Client: This site mixes greasy side chains with charges of both signs. How does an antibody cover the first while accommodating the second? The target is a Com family DNA-binding transcriptional regulator from Mesorhizobium, possibly just one domain of it.

Target sequence: MPIPQYLNDHNLSFECPRCHHPIVRKGSWFKVIAIFECPACHAALRLGYPEKLRIFESHKHLIDRPADH

Starting antibody Fv: VH: QVQLVESGGGVVRPGRSLRLSCAASGFTLSDYEMNWVRQAPGKGLEWVAYISGYSRSTYYRDSVKGRFTISRDDSKNTLYLQMNSLRTEDTAVYYCAREPHYYEGSYVKEYGLDVWGLGTTVTVSS VL: DIVMTQSPLSLSVTPGEPASISCRSSQSLEFYKNKDELDWYLQKPGHSPQLLIYLVSNRASGVPDRFSGSGSGTEYTLKISRVEAEDVGVYYCMQRMGASLTFGQGTKLEIK

Backbone model:
Amino acid sequence: MPIPQYLNDHNLSFECPRCHHPIVRKGSWFKVIAIFECPACHAALRLGYPEKLRIFESHKHLIDRPADH
Amino acid sequence: QVQLVESGGGVVRPGRSLRLSCAASGFTLSDYEMNWVRQAPGKGLEWVAYISGYSRSTYYRDSVKGRFTISRDDSKNTLYLQMNSLRTEDTAVYYCAREPHYYEGSYVKEYGLDVWGLGTTVTVSS
Amino acid sequence: DIVMTQSPLSLSVTPGEPASISCRSSQSLEFYKNKDELDWYLQKPGHSPQLLIYLVSNRASGVPDRFSGSGSGTEYTLKISRVEAEDVGVYYCMQRMGASLTFGQGTKLEIK
Repeated sequence: MPIPQYLNDHNLSFECPRCHHPIVRKGSWFKVIAIFECPACHAALRLGYPEKLRIFESHKHLIDRPADH
Repeated sequence: QVQLVESGGGVVRPGRSLRLSCAASGFTLSDYEMNWVRQAPGKGLEWVAYISGYSRSTYYRDSVKGRFTISRDDSKNTLYLQMNSLRTEDTAVYYCAREPHYYEGSYVKEYGLDVWGLGTTVTVSS
Repeated sequence: DIVMTQSPLSLSVTPGEPASISCRSSQSLEFYKNKDELDWYLQKPGHSPQLLIYLVSNRASGVPDRFSGSGSGTEYTLKISRVEAEDVGVYYCMQRMGASLTFGQGTKLEIK
């Protein structure tokens, strides 16, 4: 299942697995990123598809909601 | 029927260049993350480089940064590793390996480096 | 980089007997609960590596059920319930959490 299009323009959040800093990115970012750098601890970490699916599932309540500007 | 085949290995002197190719068949290369992994004679596995499927973001092990460049040509369904300024410690069998980025219509997916090429040998000696 | 340490580095096993291989990481591999980024690979003599187990305990397609994986956090184990001749080769754990993938040193399994 591809990344849901209804999330593209919404802010999605997750925590860095090393330092637990909240990371907020537009849904469209997850379509092109597989490795990220934590803005707080600077660890370069892989964001695999199982992790992306969990993040998307936790934001499914945003279906039919206006996107953040 | 899914297959990866490397080519372009050979014997070269230190300081020279080689370009490795990894031809993919049975799947669309751009749907996957790709890695190069090498194995020096009698030694273990060592990751070399990574390229993402969409953004073409690249990452390298420290010892090859600035010398090696990973790239892909989606029209040829082929992954490349350009190796410049080769050193004797770069001597190894080089594998390309597929990393699933996305599943195809089911919840069950294999993850990790699920398909490996046959390997191509690079020997750097004076 | 996340350092992966395997033990033992060599095993000699009588066919039909169990085998166990340990892998320890220098940092936690847990991204989410029950989603540790730890895989196992087998390289048979003269062959390319092959995926054996992903995400600690999931067998790759075609891998016999005599292979099992367990562990969490920083410590992981691969078990073979009854070793067969075709299981000969070098076993590697690999962490997939960092941008740089790192493998354990490998554990060579031989038949007595």

Consultant: Each mutant is compared with the baseline, the best design so far. All structures and binding changes come from a computer's assessment of predicted interfaces, not from measurement. HC and LC mark the antibody's heavy and light chains, each numbered sequentially.

Client: How's binding affected by Y to F at HC position 102?

Consultant: It isn't, really, in the prediction, so the baseline stands. This CDR-H3 tyrosine rests against target P2. Phenylalanine keeps that contact and adds target Y49, to no evident benefit.

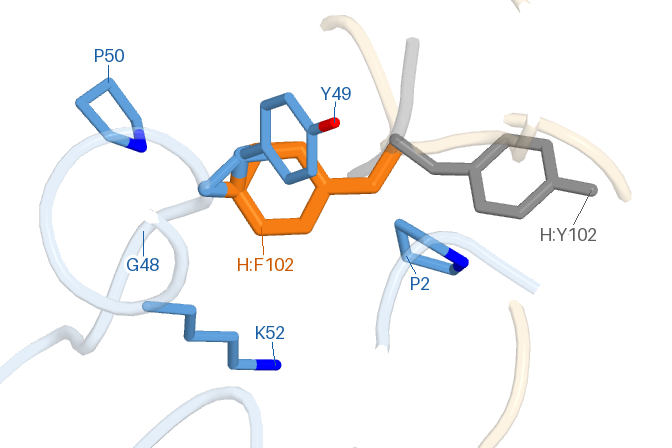
HC Y to F at position 102 near target P2, Y49 and K52, with the old side chain gray, the new one orange and target residues blue. Each close-up shows one of several predicted models, with close polar atoms joined by dashes; the discussion ignores those that don't recur across predictions.

Client: Does M to E at LC position 97 tend to improve or spoil binding?

Consultant: It's predicted to spoil it badly, and is dropped. This CDR-L3 methionine lies against target P17 and shares a backbone hydrogen bond with target R46. The mutant has no reliable placement, so I can only infer that a charge is costly against nonpolar proline.

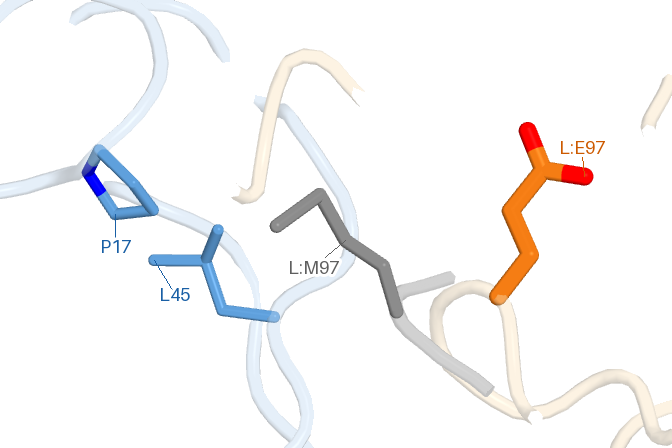
LC M to E at position 97, with target P17 and L45.

Client: With K to D at LC position 35, is binding tightened or loosened?

Consultant: Tightened, by the look of the model, and this becomes the baseline. The CDR-L1 lysine only grazes target E51. Aspartate forms a salt bridge with target R54, which probably outweighs sitting near the negative E51. HC Y107 also picks up target M1.

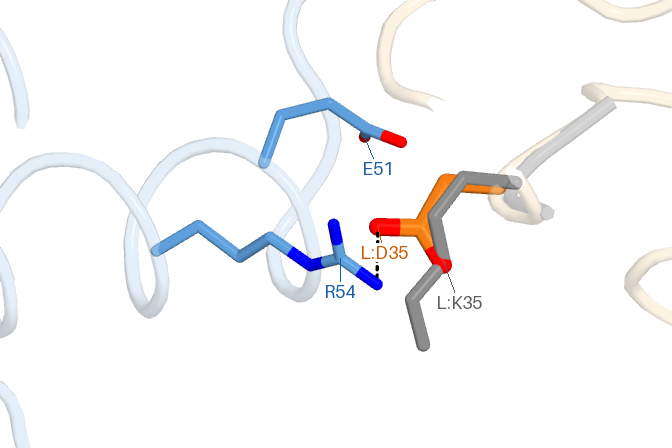
LC K to D at position 35, with target E51 and R54.

Client: How's binding affected by H to D at HC position 101 plus A to Y at LC position 99?

Consultant: Very negatively, as computed, so neither stays. The histidine touches target A34 and G48 and hydrogen-bonds to K52. The alanine nestles against target I35 and A44, with backbone bonds to A44 and R46. Tyrosine may be too bulky there, but without a trustworthy structure or separate swaps, either could be responsible.

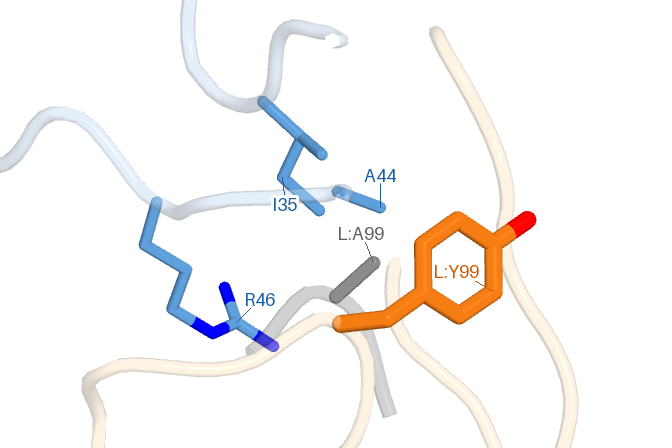
LC A to Y at position 99, with target I35, A44 and R46.

Client: On the present baseline, does Y to F at HC position 102 improve or spoil binding?

Consultant: It seems to do neither in the model, so tyrosine stays. Tyrosine now touches target P2, I3, K31 and Y49 and hydrogen-bonds to the I3 backbone. Phenylalanine lacks that bond and touches target I3, Y49 and K52. Elsewhere, LC M97 gains target R18 and HC Y107 loses target M1. The hydroxyl appears dispensable.

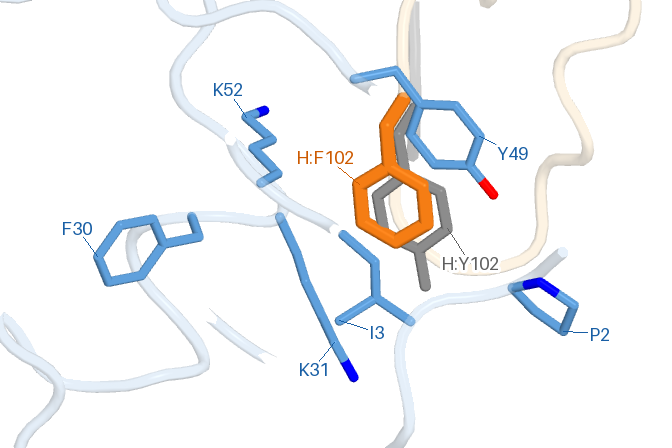
HC Y to F at position 102, with target P2, I3, K31, Y49 and K52.

Client: With D to W at LC position 35, is binding tightened or loosened?

Consultant: Loosened, the prediction says, so aspartate remains. Tryptophan leans on target P50 and hydrogen-bonds to E51, but gives up the R54 salt bridge. The antibody shifts, gaining contacts with target V32 and L45, while HC H101 loses target A34 and K52 and HC Y102 loses target I3. The large ring may be unsettling the wider fit.

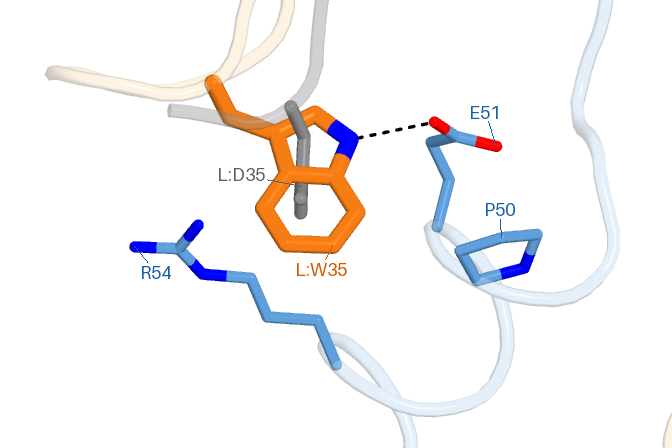
LC D to W at position 35, with target P50, E51 and R54.

Client: How's binding affected by V to H at HC position 108 with K to P at LC position 33?

Consultant: Positively, as modelled, and both join the baseline. The valine touches target Y49, whereas histidine finds no lasting partner. Proline keeps lysine's backbone hydrogen bond to target R54, and LC M97 gains target R18. These contacts hardly explain the gain. Proline might stiffen CDR-L1, but neither swap is isolated here.

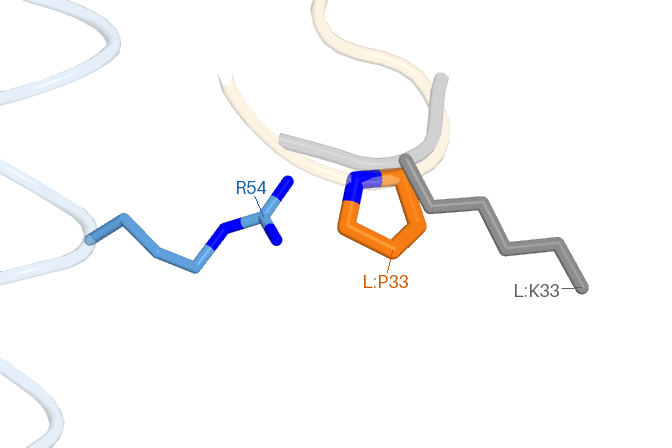
LC K to P at position 33, with target R54.

Client: Does Y to F at HC position 111, with L to Q at LC position 101, tend to improve or spoil binding?

Consultant: It's expected to spoil it severely, and both are discarded. Phenylalanine keeps target Y49 but loses P50. Glutamine scarcely reaches target R46, which leucine lies against. LC G98 and A99 lose their backbone bonds to that arginine, the positive LC R96 now sits near it, and HC Y54 loses target V32. Disruption around the target arginine is a plausible cause, though the swaps can't be separated.

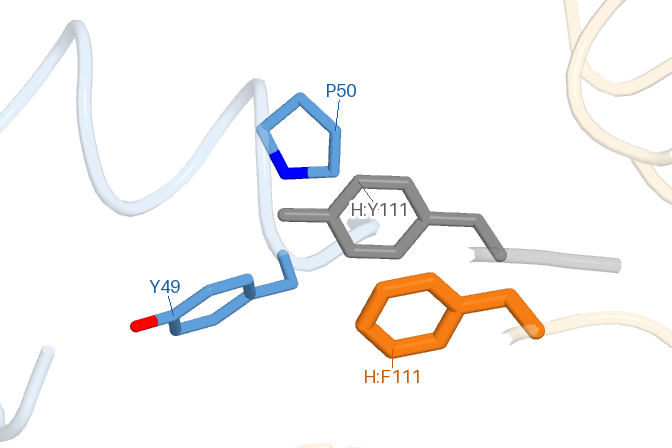
HC Y to F at position 111, with target Y49 and P50.

Client: With Y to S at HC position 111 and Y to F at LC position 32, is binding tightened or loosened?

Consultant: Tightened, going by the prediction, and both carry forward. Serine gives up tyrosine's contacts with target Y49 and P50. In CDR-L1, phenylalanine keeps target E51, R54 and I55 and adds F14. A less polar ring may suit that greasy patch, but the credit belongs to the pair.

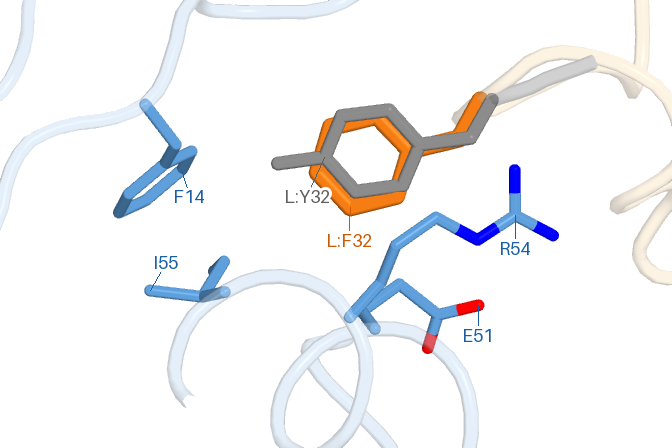
LC Y to F at position 32, with target F14, E51, R54 and I55.

Client: How's binding affected by E to A at HC position 99 and H to V at HC position 108?

Consultant: Very negatively, in the model, so the baseline holds. Alanine removes the salt bridge to target R46, while histidine only brushes target Y49 and valine has no stable contact. The antibody shifts: HC Y103 gains target M1, but LC S28 loses target R18 and LC L55 loses target P50. I suspect the missing bridge, though it isn't tested alone.

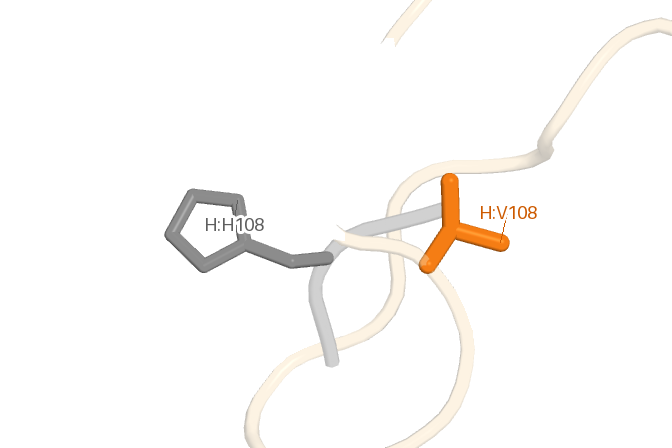
HC H to V at position 108, with no target residue near enough to draw.

Client: Do F to Y at LC position 32 and M to N at LC position 97 improve or spoil binding?

Consultant: They're predicted to spoil it greatly, and neither is kept. The phenylalanine meets target F14, E51, R54 and I55, and the methionine covers target P17 and R18. The mutant can't be placed with confidence. Both swaps add polarity, which may suit these surfaces poorly.

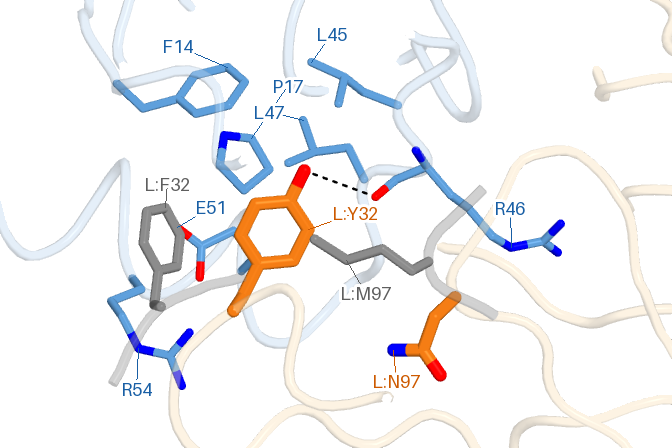
LC F to Y at position 32 and M to N at position 97, with target F14, P17, R46, E51 and R54.

Client: With R to I at HC position 56, is binding tightened or loosened?

Consultant: Seemingly neither, as computed, so arginine stays. It has no settled partner, while isoleucine reaches from CDR-H2 to target V32. That extra nonpolar contact apparently buys little.

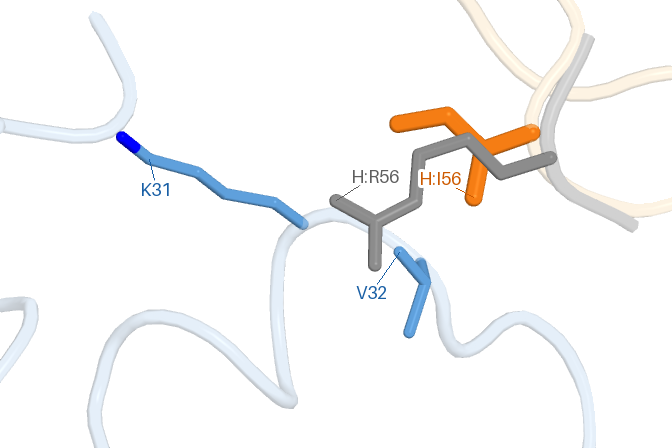
HC R to I at position 56, with the old binder overlaid on the new pose beside target K31 and V32.

Client: How's binding affected by E to I at HC position 33?

Consultant: Negatively, by prediction, so it's dropped. This CDR-H1 glutamate skims target A34, and isoleucine sits more fully against it. HC S55 also gains a hydrogen bond to the target V32 backbone, and HC E104 a salt bridge to target K31. These gains leave the decline unexplained.

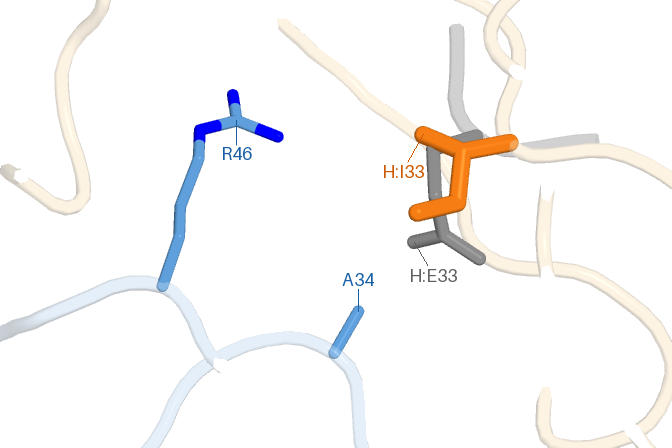
HC E to I at position 33, with target A34 and R46.

Client: Does E to H at LC position 37 tend to improve or spoil binding?

Consultant: It tends to improve it in the model, giving a new baseline. Glutamate sits near another acid, target E51, whereas histidine hydrogen-bonds to it, probably turning repulsion into attraction. LC L55 loses target P50, but HC H101 gains a bond to the target L47 backbone, and HC Y103 and E104 meet target V32 and K31, respectively.

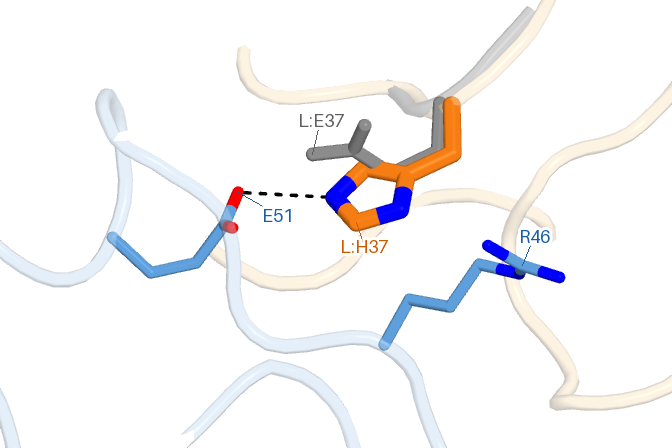
LC E to H at position 37, with target R46 and E51.

Client: With D to R at LC position 35, is binding tightened or loosened?

Consultant: Greatly loosened, by the look of the prediction, so aspartate stays. In this baseline, aspartate lies near target E51 without its earlier salt bridge. Arginine bridges to E51 and touches target P50, bonding to its backbone, but brings positive charge near target R54. LC S28 and M97 also lose target R18. Repulsion and bulk may outweigh the new bonds.

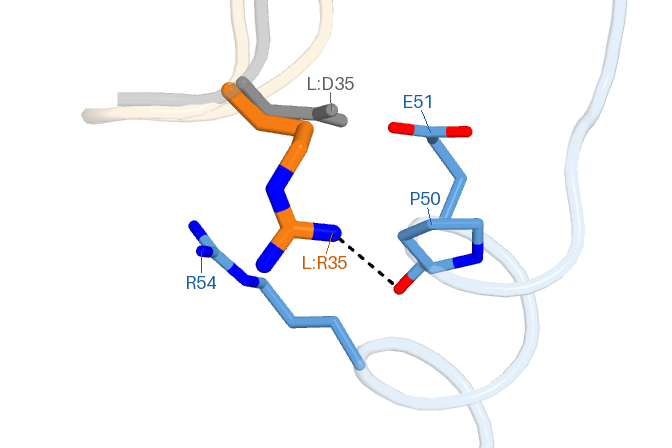
LC D to R at position 35, with target P50, E51 and R54.

Client: Which design comes out best overall?

Consultant: The one with V to H at HC position 108 and Y to S at 111, plus Y to F at LC position 32, K to P at 33, K to D at 35 and E to H at 37. It's predicted to bind far better than the start, with a confidently modelled interface.

Final sequence: VH: QVQLVESGGGVVRPGRSLRLSCAASGFTLSDYEMNWVRQAPGKGLEWVAYISGYSRSTYYRDSVKGRFTISRDDSKNTLYLQMNSLRTEDTAVYYCAREPHYYEGSYHKESGLDVWGLGTTVTVSS VL: DIVMTQSPLSLSVTPGEPASISCRSSQSLEFFPNDDHLDWYLQKPGHSPQLLIYLVSNRASGVPDRFSGSGSGTEYTLKISRVEAEDVGVYYCMQRMGASLTFGQGTKLEIK

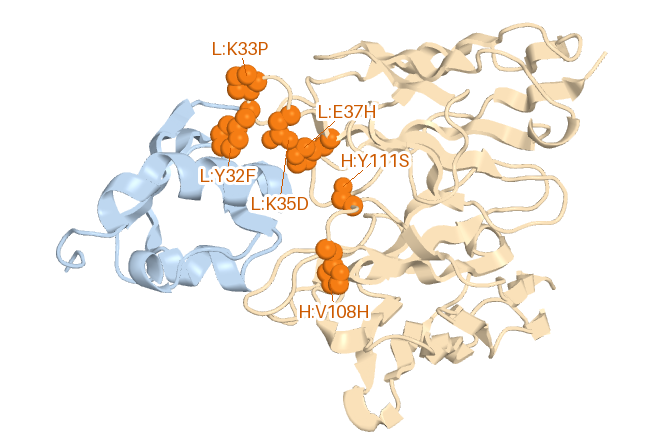
The whole final complex, with the target pale blue, the binder pale orange and side chains that differ from the start as orange spheres.

Client: So what does this target want from a binder?

Consultant: The predictions favor surrounding target R46 with an acid at HC 99, an aromatic ring at HC 50, leucine at LC 101 and backbone bonds from LC 97 to 99. They favor methionine at LC 97 against target P17, and phenylalanines at LC 31 and 32 over the patch running from target F14 to I55. Near target E51 and R54, they prefer a hydrogen-bonding histidine at LC 37 and a small acid at LC 35. HC 102 accepts either tyrosine or phenylalanine.

They argue against glutamate at LC 97, bulky or positive residues at LC 35, and isoleucine at HC 33. Less certainly, because the evidence comes from paired swaps, they favor keeping histidine at HC 101, keeping LC 99 small and leaving the partners of target R46 undisturbed.